The starting design was an antibody Fv for which the model found no reliable placement on its target, a bacterial KTSC domain-containing protein. All structures and outcomes described here were computed, so they are plausible predictions that have not been checked by measurement.

Target: MKEIESYKLGKVQVTISETEKENKLLVECFDGEYKSDFMVSKYEYENYRRLMNQRITRAFSGESDGD

Starting design: VH: QVQLVQSGAEVKKPGSSVKVSCKASGGRFATLALSWVRQAPGQGLEWMGGIHPLFETTNYAQKFQGRVTITADESTSTAYMELSSLRSEDTAVYYCARYKYDTTTGMILLPVWGQGTLVTVSS VL: AIRMTQSPSSVSASVGDRVTITCRASQGIGNALAWYQQKPGRAPKLLISTASRRQSGVPSRFSGGGSGRGFTLTISSLQLEDFATYYCQQSSDDEVTFGQGTKVEIK

Predicted starting complex, target first:
């Protein structure tokens, strides 16, 4: 696994890595308490980055319903 | 730790559908990826598919494509697996399991499992 | 899909025995292989990831090895609680595939 990008969305640390699968990237998210990891296609990463970040933010904030 | 509690056993007739639930607790549901694995009596494990609630994306095993629907309801922290057009060979214990990616290989791991739900398909 | 073939299908053994189970993949998968233990009436339990990495709480008598297409799970000194069915698992091709299982029985 080779990290290609790392950034924050508020307190959520997002790390994006190349995988052995040429068309897939691993996304790791951690806010100090909760962790999520998932695969995205390179197409999704390149073209739908804003949507991905919005969903990450909602999942870690409880913004919609206040879990 | 995350715990997964499944709905109770069901008896179904051939040609009908079954919907098994899997309620997650002890974590934040939107950050959990869940999958379904079944096991026929005396047989091995058979992966059916999974869902990642963050993107609401599903991935189905080719064998079950067209017959299985996996969904999630964030408001109740519950995932569902629906299998249609049931046959007697669909008699099995159906497990939900949390899946995660190993950060060194990118492989799927299933570290947390529900207790299983027996679905019996008989005339 | 990548097929996973385990051998043997079953093994009879005594407490204290060394037991070795093999798993072969139909294509190379690097070290992307996991092992699970399942006792009767129970859900499977993840034991080993990445061919050789023991999960937290798994006794050191369990060891995994191999890469590419051939993998082993070894129990160095079998205990009573180790009588179970063991499954290997891969996911290199976007599907999760298990081996058919190896039942370890008391002799």
């Amino acid at each position: 696994m080779k990290e290609i990008e790392s950034y924050k969305l508020g307190k959520v640390q997002v790390t994006i890595s190349e995988t052995e699968k040429e068309n897939k990237l691993l996304v790791e998210c951690f806010d100090g308490e909760y962790k999520s990891d998932f695969m995205v296609s390179k197409y999704e990463y390149e073209n739908y980055r804003r949507l991905m970040n919005q969903r990450i933010t909602r999942a870690f904030s409880g913004e919609s319903d206040g879990d | 730790q995350v715990q997964l509690v499944q709905s109770g056993a069901e008896v179904k007739k051939p040609g009908s559908s079954v919907k098994v639930s899997c309620k997650a607790s002890g974590g934040r549901f939107a950050t959990l990826a869940l999958s379904w694995v079944r096991q026929a009596p005396g047989q091995g494990l058979e992966w059916m598919g999974g869902i990642h609630p963050l993107f609401e994306t599903t991935n189905y095993a080719q064998k079950f494509q067209g017959r299985v629907t996996i969904t999630a309801d964030e408001s109740t922290s519950t995932a569902y697996m629906e299998l249609s057009s049931l046959r007697s060979e669909d008699t099995a214990v159906y497990y939900c399991a949390r899946y995660k990616y190993d950060t060194t290989t990118g492989m799927i791991l299933l570290p947390v499992w529900g207790q299983g739900t027996l679905v019996t398909v008989s005339s | 899909a990548i097929r996973m073939t385990q051998s043997p299908s079953s093994v009879s053994a005594s407490v204290g025995d060394r037991v070795t189970i093999t798993c072969r993949a139909s294509q190379g998968i690097g070290n992307a292989l996991a092992w699970y233990q399942q006792k009767p009436g129970r859900a499977p339990k993840l034991l080993i990831s990445t061919a050789s990495r023991r999960q937290s709480g798994v006794p050191s008598r369990f060891s995994g090895g191999g890469s590419g297409r051939g993998f082993t799970l070894t129990i160095s000194s079998l205990q009573l609680e180790d009588f179970a069915t063991y499954y290997c698992q891969q996911s290199s091709d976007d599907e999760v595939t298990f081996g058919q299982g190896t039942k370890v029985e008391i002799k």

Binder residues carry H: for the heavy chain or L: for the light chain, and residues without a prefix belong to the target. Numbering runs sequentially along each chain and follows no antibody scheme.

In the presence of H:Y101K, predicted binding to the target appeared diminished. The mutation replaced an aromatic ring in CDR-H3 with a flexible, positively charged chain. Neither version settled on the target, so no contacts could explain the drop, and the starting design remained the running best.

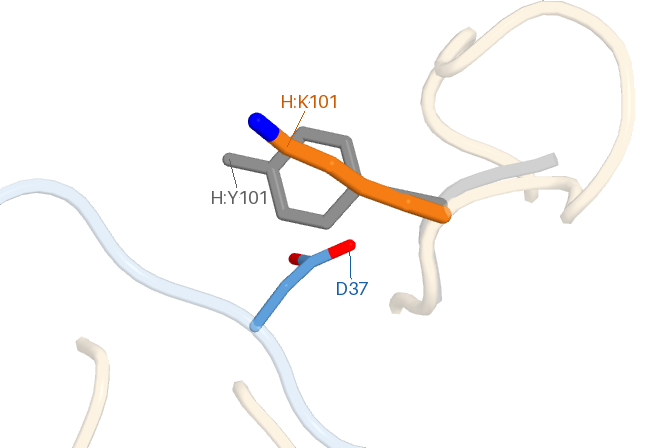
H:Y101K near target D37, with the old binder laid onto the new pose, the old side chain in gray, the new in orange and the target residue in blue. These views use one predicted model apiece and draw its polar contacts as dashes; the description keeps to bonds found in a majority of the models.

Relative to the running best, H:T31Q was predicted to bind worse. Glutamine kept this CDR-H1 position polar, but is longer and more flexible than threonine. With both poses uncertain, the cause stayed unclear, and threonine was retained.

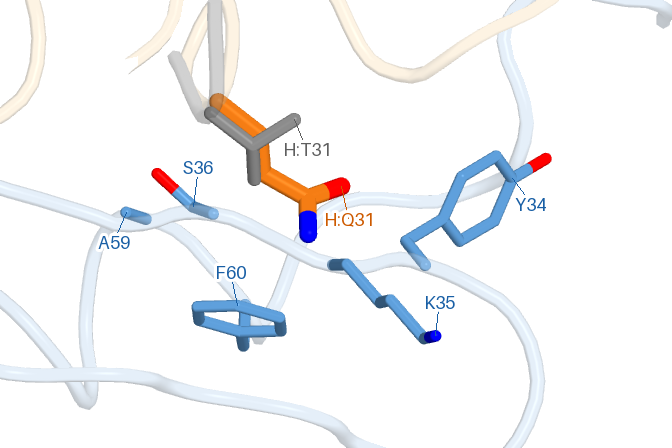
H:T31Q with target Y34, K35, S36, A59 and F60.

For L:S92Y, the modelled consequence was that binding roughly held. Exchanging a small CDR-L3 serine for a bulky tyrosine left the Fv without a definite placement, so there were no contacts to compare. The mutation was not carried forward.

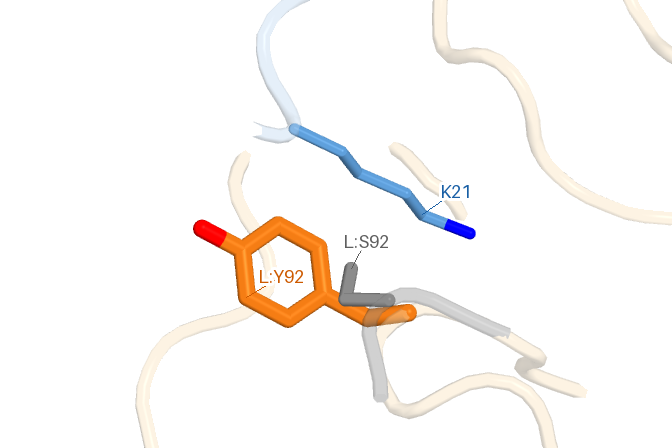
L:S92Y beside target K21.

The short version for H:R28K: better predicted binding. The Fv now took up a defined pose, in which this CDR-H1 lysine formed a salt bridge with D31, lay against Y34, F60 and S64, and hydrogen-bonded to the backbone of F60 and G62. Arginine is also positive, so charge alone could not account for the gain. Lysine's slimmer tip may have fitted beside the aromatic rings more easily than arginine's broad guanidinium group. This candidate became the running best.

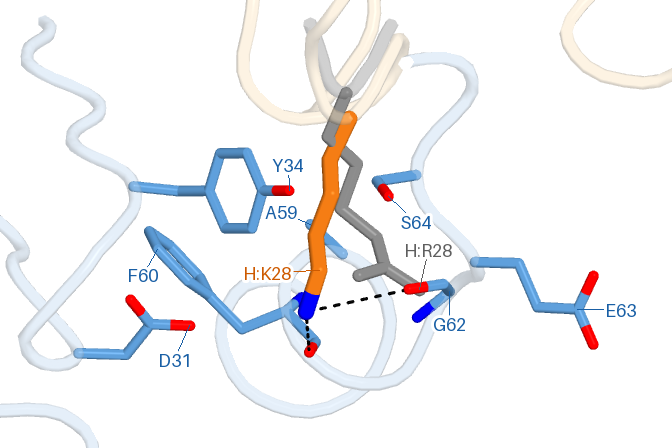
H:R28K among target D31, Y34, F60, G62 and S64.

H:A30F + L:S92T was evaluated, and the verdict was a predicted loss. H:A30 in CDR-H1 had rested on the helical residue A59, while L:S92 only grazed K21. The candidate had no dependable pose. Phenylalanine may have been too large for a spot where a methyl group already met the helix, though its effect could not be separated from that of the light-chain mutation.

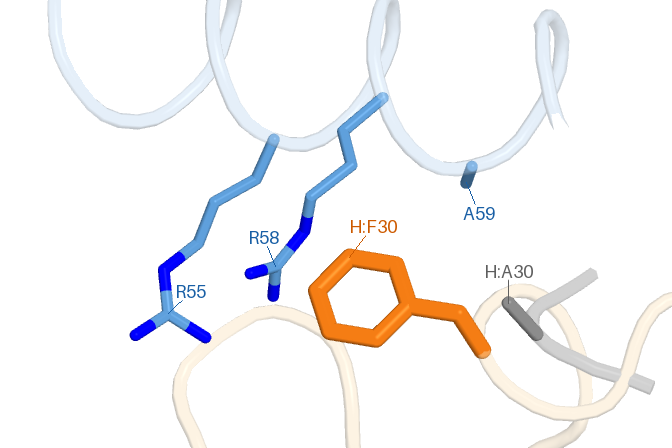
H:A30F with target R55, R58 and A59.

Per the model, H:G27R + H:G106V probably impaired recognition of the target severely. H:G27 in CDR-H1 had shared a backbone hydrogen bond with D65, and H:G106 in CDR-H3 had brushed M1 and M39. Afterwards the Fv could not be placed reliably. Glycine takes little room and permits unusual backbone angles, so either replacement could have crowded the target or reshaped its loop.

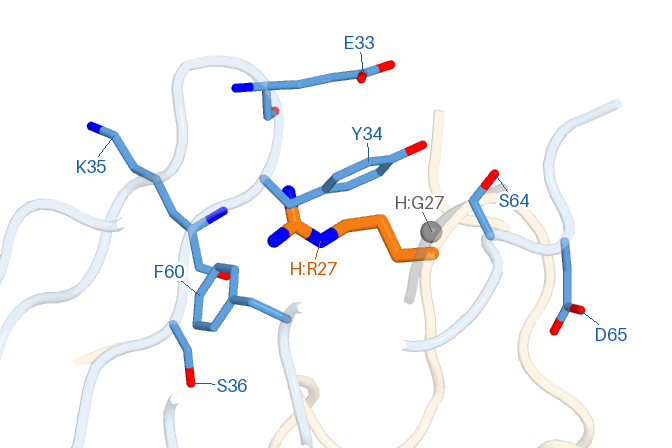
H:G27R laid onto the earlier design's pose, near target E33, Y34, K35, F60 and D65.

With H:T31N present, modelled binding appeared weaker. The threonine had sat against S36, A59 and F60, with a backbone hydrogen bond to S36, whereas asparagine gave no clear pose. Both amides tried here had now fared worse, suggesting that threonine's compact, branched shape and methyl group suited this meeting point of target strand and helix.

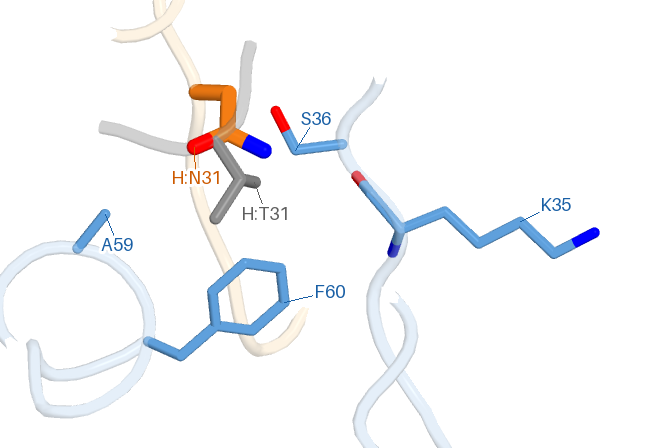
H:T31N laid onto the earlier design's pose, with target K35, S36, A59 and F60.

Compared with the running best, H:G26T + H:R98G was expected to bind far worse. H:G26 in CDR-H1 had made only glancing contact with D65 and G66, as had H:R98 with K35, yet the pose became uncertain. Such light contacts did not explain so large a loss. Removing a glycine from one loop and adding one at the base of CDR-H3 may instead have altered the binder's own shape.

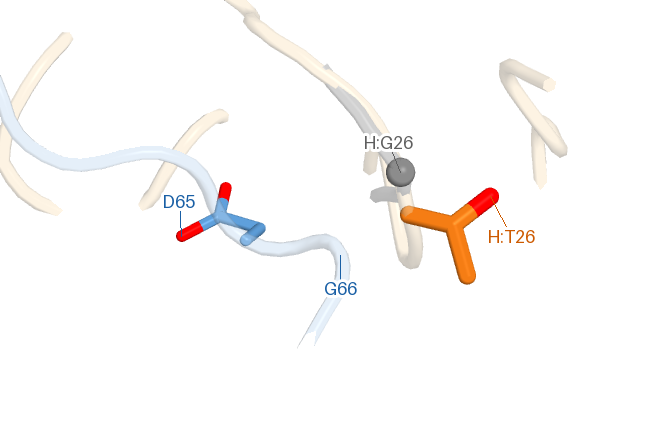
H:G26T overlaid on the earlier design's pose, beside target D65 and G66.

The computed consequence of H:R98F + H:G106T was that binding worsened sharply. Both original residues had been marginal to the interface, H:R98 near K35 and H:G106 near M1 and M39, and the candidate found no settled placement. Each position had now featured in two large losses, hinting at a role in shaping CDR-H3, but neither had been changed alone.

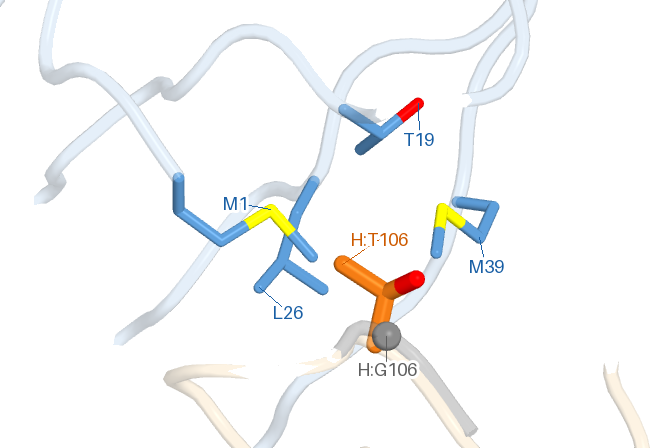
H:G106T laid onto the earlier design's pose, with target M1, T19, L26 and M39.

In short, H:L32Y + H:T103V gave worse predicted binding. H:L32 in CDR-H1 had made no lasting target contact, while H:T103 in CDR-H3 had leaned on E28. No trustworthy pose remained. Valine resembles threonine in shape but lacks a hydroxyl, which may have suited the acidic neighbour less. Equally, the larger tyrosine could have disturbed packing within the binder.

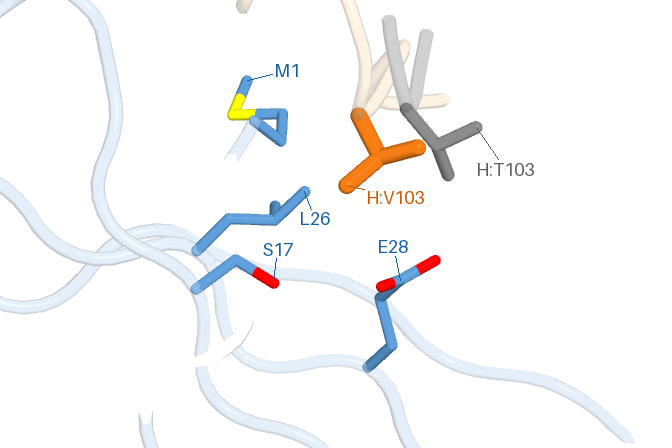
H:T103V overlaid on the earlier design's pose, with target M1, S17, L26 and E28.

H:D102F was assessed, and the computed verdict was a loss. The CDR-H3 aspartate had only skimmed M1, and with phenylalanine the placement was unresolved. That faint contact offered little explanation, although a small charged residue may have served the loop better than a hydrophobic ring.

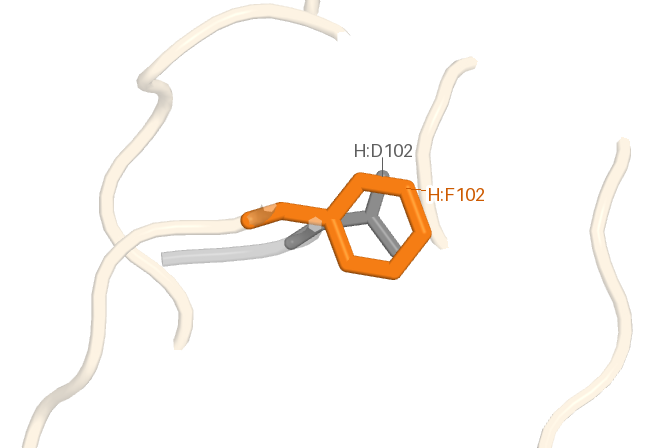
H:D102F, with no target residue close enough to be drawn.

According to the model, H:G26R + H:Y101F probably weakened recognition greatly. H:G26 had lain at the fringe near D65 and G66. H:Y101 had been much more involved, pressing against the strand residues L26, D37, F38 and M39 and making a backbone hydrogen bond to D37. The candidate lost its defined pose. Since phenylalanine preserves the ring, the missing hydroxyl, the replaced glycine or both could have been responsible.

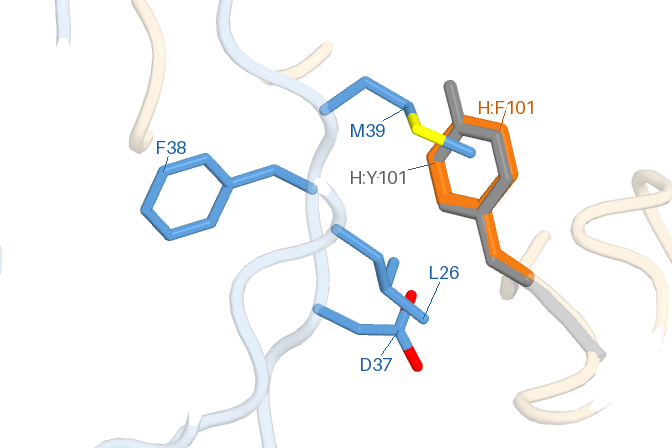
H:Y101F laid onto the earlier design's pose, with target L26, D37, F38 and M39.

In the presence of H:G27S, predicted binding appeared greatly diminished. The glycine's backbone had bonded to that of D65, and serine left no reliable pose. Here the glycine was changed alone, and even a small side chain was costly. Together with the earlier arginine candidate, this suggested that CDR-H1 needed glycine's backbone freedom or its lack of bulk next to H:K28.

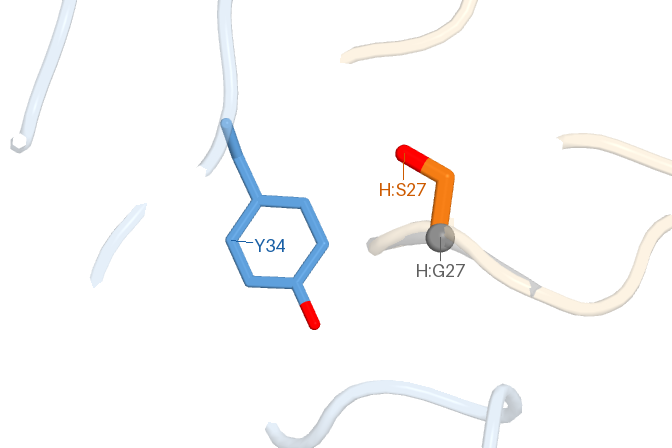
H:G27S overlaid on the earlier design's pose, near target Y34.

Against the running best, H:K28T was predicted to bind far worse. Lysine had paired with D31, contacted Y34, F60 and S64, and bonded to the backbone of F60 and G62. With threonine, the Fv had no definite position. A short, neutral side chain presumably could not span this patch, and the earlier result with arginine implied that shape mattered as well as reach.

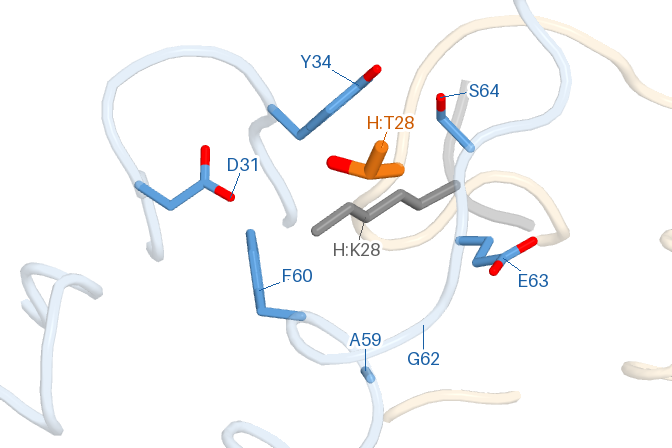
H:K28T laid onto the earlier design's pose, among target D31, Y34, F60, G62 and S64.

For H:H52L + H:M107Y, the modelled consequence was that binding improved. In CDR-H2, H:H52 had touched F38 and hydrogen-bonded to the backbone of D37. Leucine gave up that bond but stayed against F38, plausibly a good match between a nonpolar side chain and an aromatic ring. Neither residue at H:107 in CDR-H3 held a steady target contact, though an indirect contribution could not be excluded.

The pose also shifted. H:T31 gained a hydrogen bond to S36 and contact with F38, and H:K28 came to rest on A59. Meanwhile H:K28 lost its salt bridge to D31 and its bond to the F60 backbone, and H:G27 lost its bond to D65, so those polar links were apparently dispensable in the new pose. Both mutations joined H:R28K in the running best.

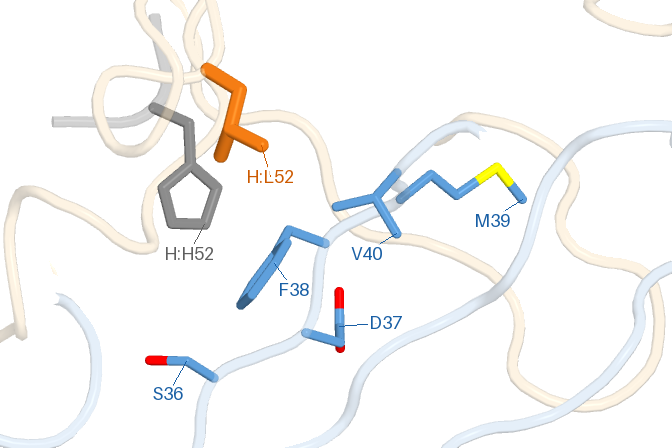
H:H52L with target S36, D37, F38, M39 and V40.

The short version for H:K28R + H:T104Y: much worse predicted binding. H:K28 had nestled against Y34, A59 and F60, and H:T104 in CDR-H3 had shared a backbone hydrogen bond with M1. Like the starting design, which also had arginine at H:28, this candidate lacked a clear pose. That agreed with a preference for lysine, but the bulky tyrosine may also have contributed.

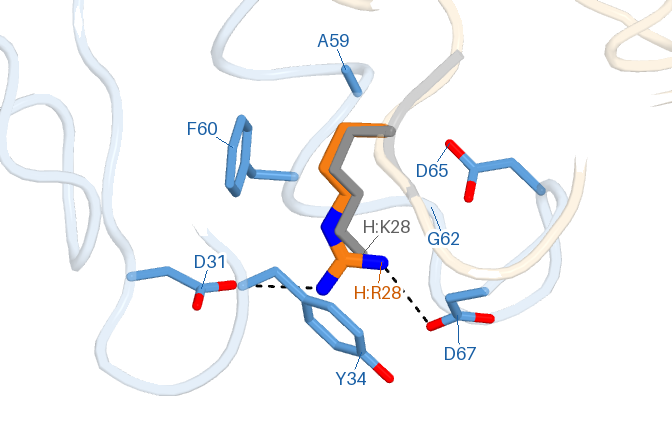
H:K28R with target D31, Y34, A59, F60, D65 and D67.

H:Y101L + H:T104F was evaluated, and the verdict was a large predicted loss. H:Y101 had covered L26, D37, F38 and M39 with a backbone bond to D37, and H:T104 had bonded to the backbone of M1. The new placement was uncertain. Leucine lacks a flat ring to lay over the strands, and phenylalanine might have distorted the loop, but the two effects were not separated.

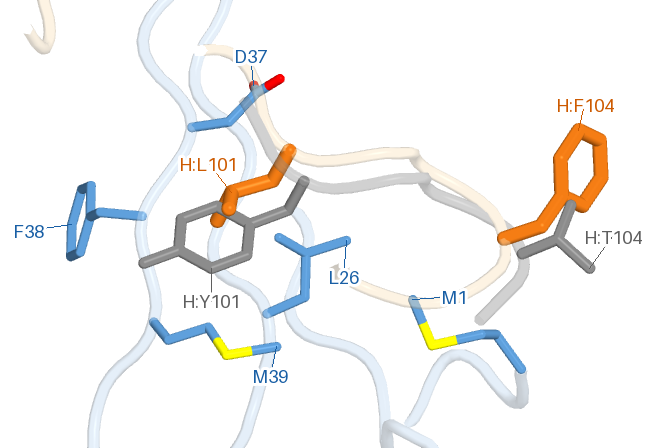
H:Y101L + H:T104F with target M1, L26, D37, F38 and M39.

Per the model, H:I108P probably enhanced recognition of the target. This CDR-H3 position only grazed K21 before and after, and the changes appeared elsewhere in the loop. H:T105 gained a backbone-to-backbone hydrogen bond with E20, H:Y107 gained a hydrogen bond to the same residue, and H:K100 lost a salt bridge with D37. Proline restricts the backbone and may have favored a loop shape that faced E20. The mutation was kept.

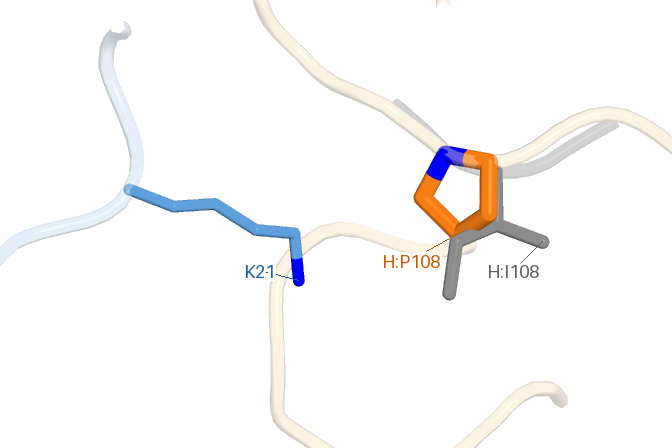
H:I108P beside target K21.

The overall best design carried H:R28K + H:H52L + H:M107Y + H:I108P. It was predicted to bind far better than the starting design, with moderate confidence in the modelled interface.

Final design: VH: QVQLVQSGAEVKKPGSSVKVSCKASGGKFATLALSWVRQAPGQGLEWMGGILPLFETTNYAQKFQGRVTITADESTSTAYMELSSLRSEDTAVYYCARYKYDTTTGYPLLPVWGQGTLVTVSS VL: AIRMTQSPSSVSASVGDRVTITCRASQGIGNALAWYQQKPGRAPKLLISTASRRQSGVPSRFSGGGSGRGFTLTISSLQLEDFATYYCQQSSDDEVTFGQGTKVEIK

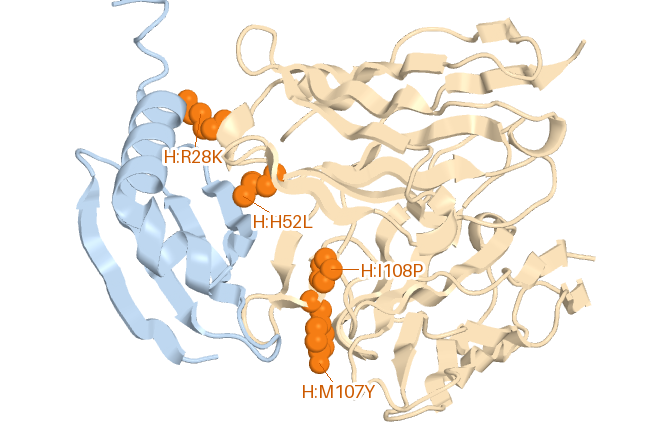
The whole final complex, with the target in pale blue, the binder in pale orange and the side chains that differ from the start as orange spheres.

The predictions favored a binder whose heavy chain covered the target's exposed nonpolar surface. In CDR-H2, that meant leucine at H:52 on F38, leucine at H:54 on F38, M52 and R55, and phenylalanine at H:55 against V40, E44, Y48, L51 and M52, with H:T57 hydrogen-bonding to E44. Of these, only H:52 was varied, so the case for the others rested on contacts alone. In CDR-H1, the model preferred a long, slender lysine at H:28 along Y34, A59 and F60, and a compact threonine at H:31 bonding to S36 and touching F38.

In CDR-H3, the predictions favored tyrosine at H:101 across the target's strands and proline at H:108, with H:T104, H:T105 and H:Y107 supplying hydrogen bonds to M1 and E20. The light chain added backbone hydrogen bonds from L:S91 and L:D93 to K21. Preserving every salt bridge was not required, as two improvements each gave one up.

The clearest things to avoid, from single mutations, were a side chain at H:27, threonine or arginine at H:28, an amide at H:31, lysine at H:101 and phenylalanine at H:102. Paired mutations also argued, less directly, against replacing H:G26, H:R98 or H:G106, and against aromatic bulk at H:30 or H:104. A residue that scarcely met the target was not necessarily free to change.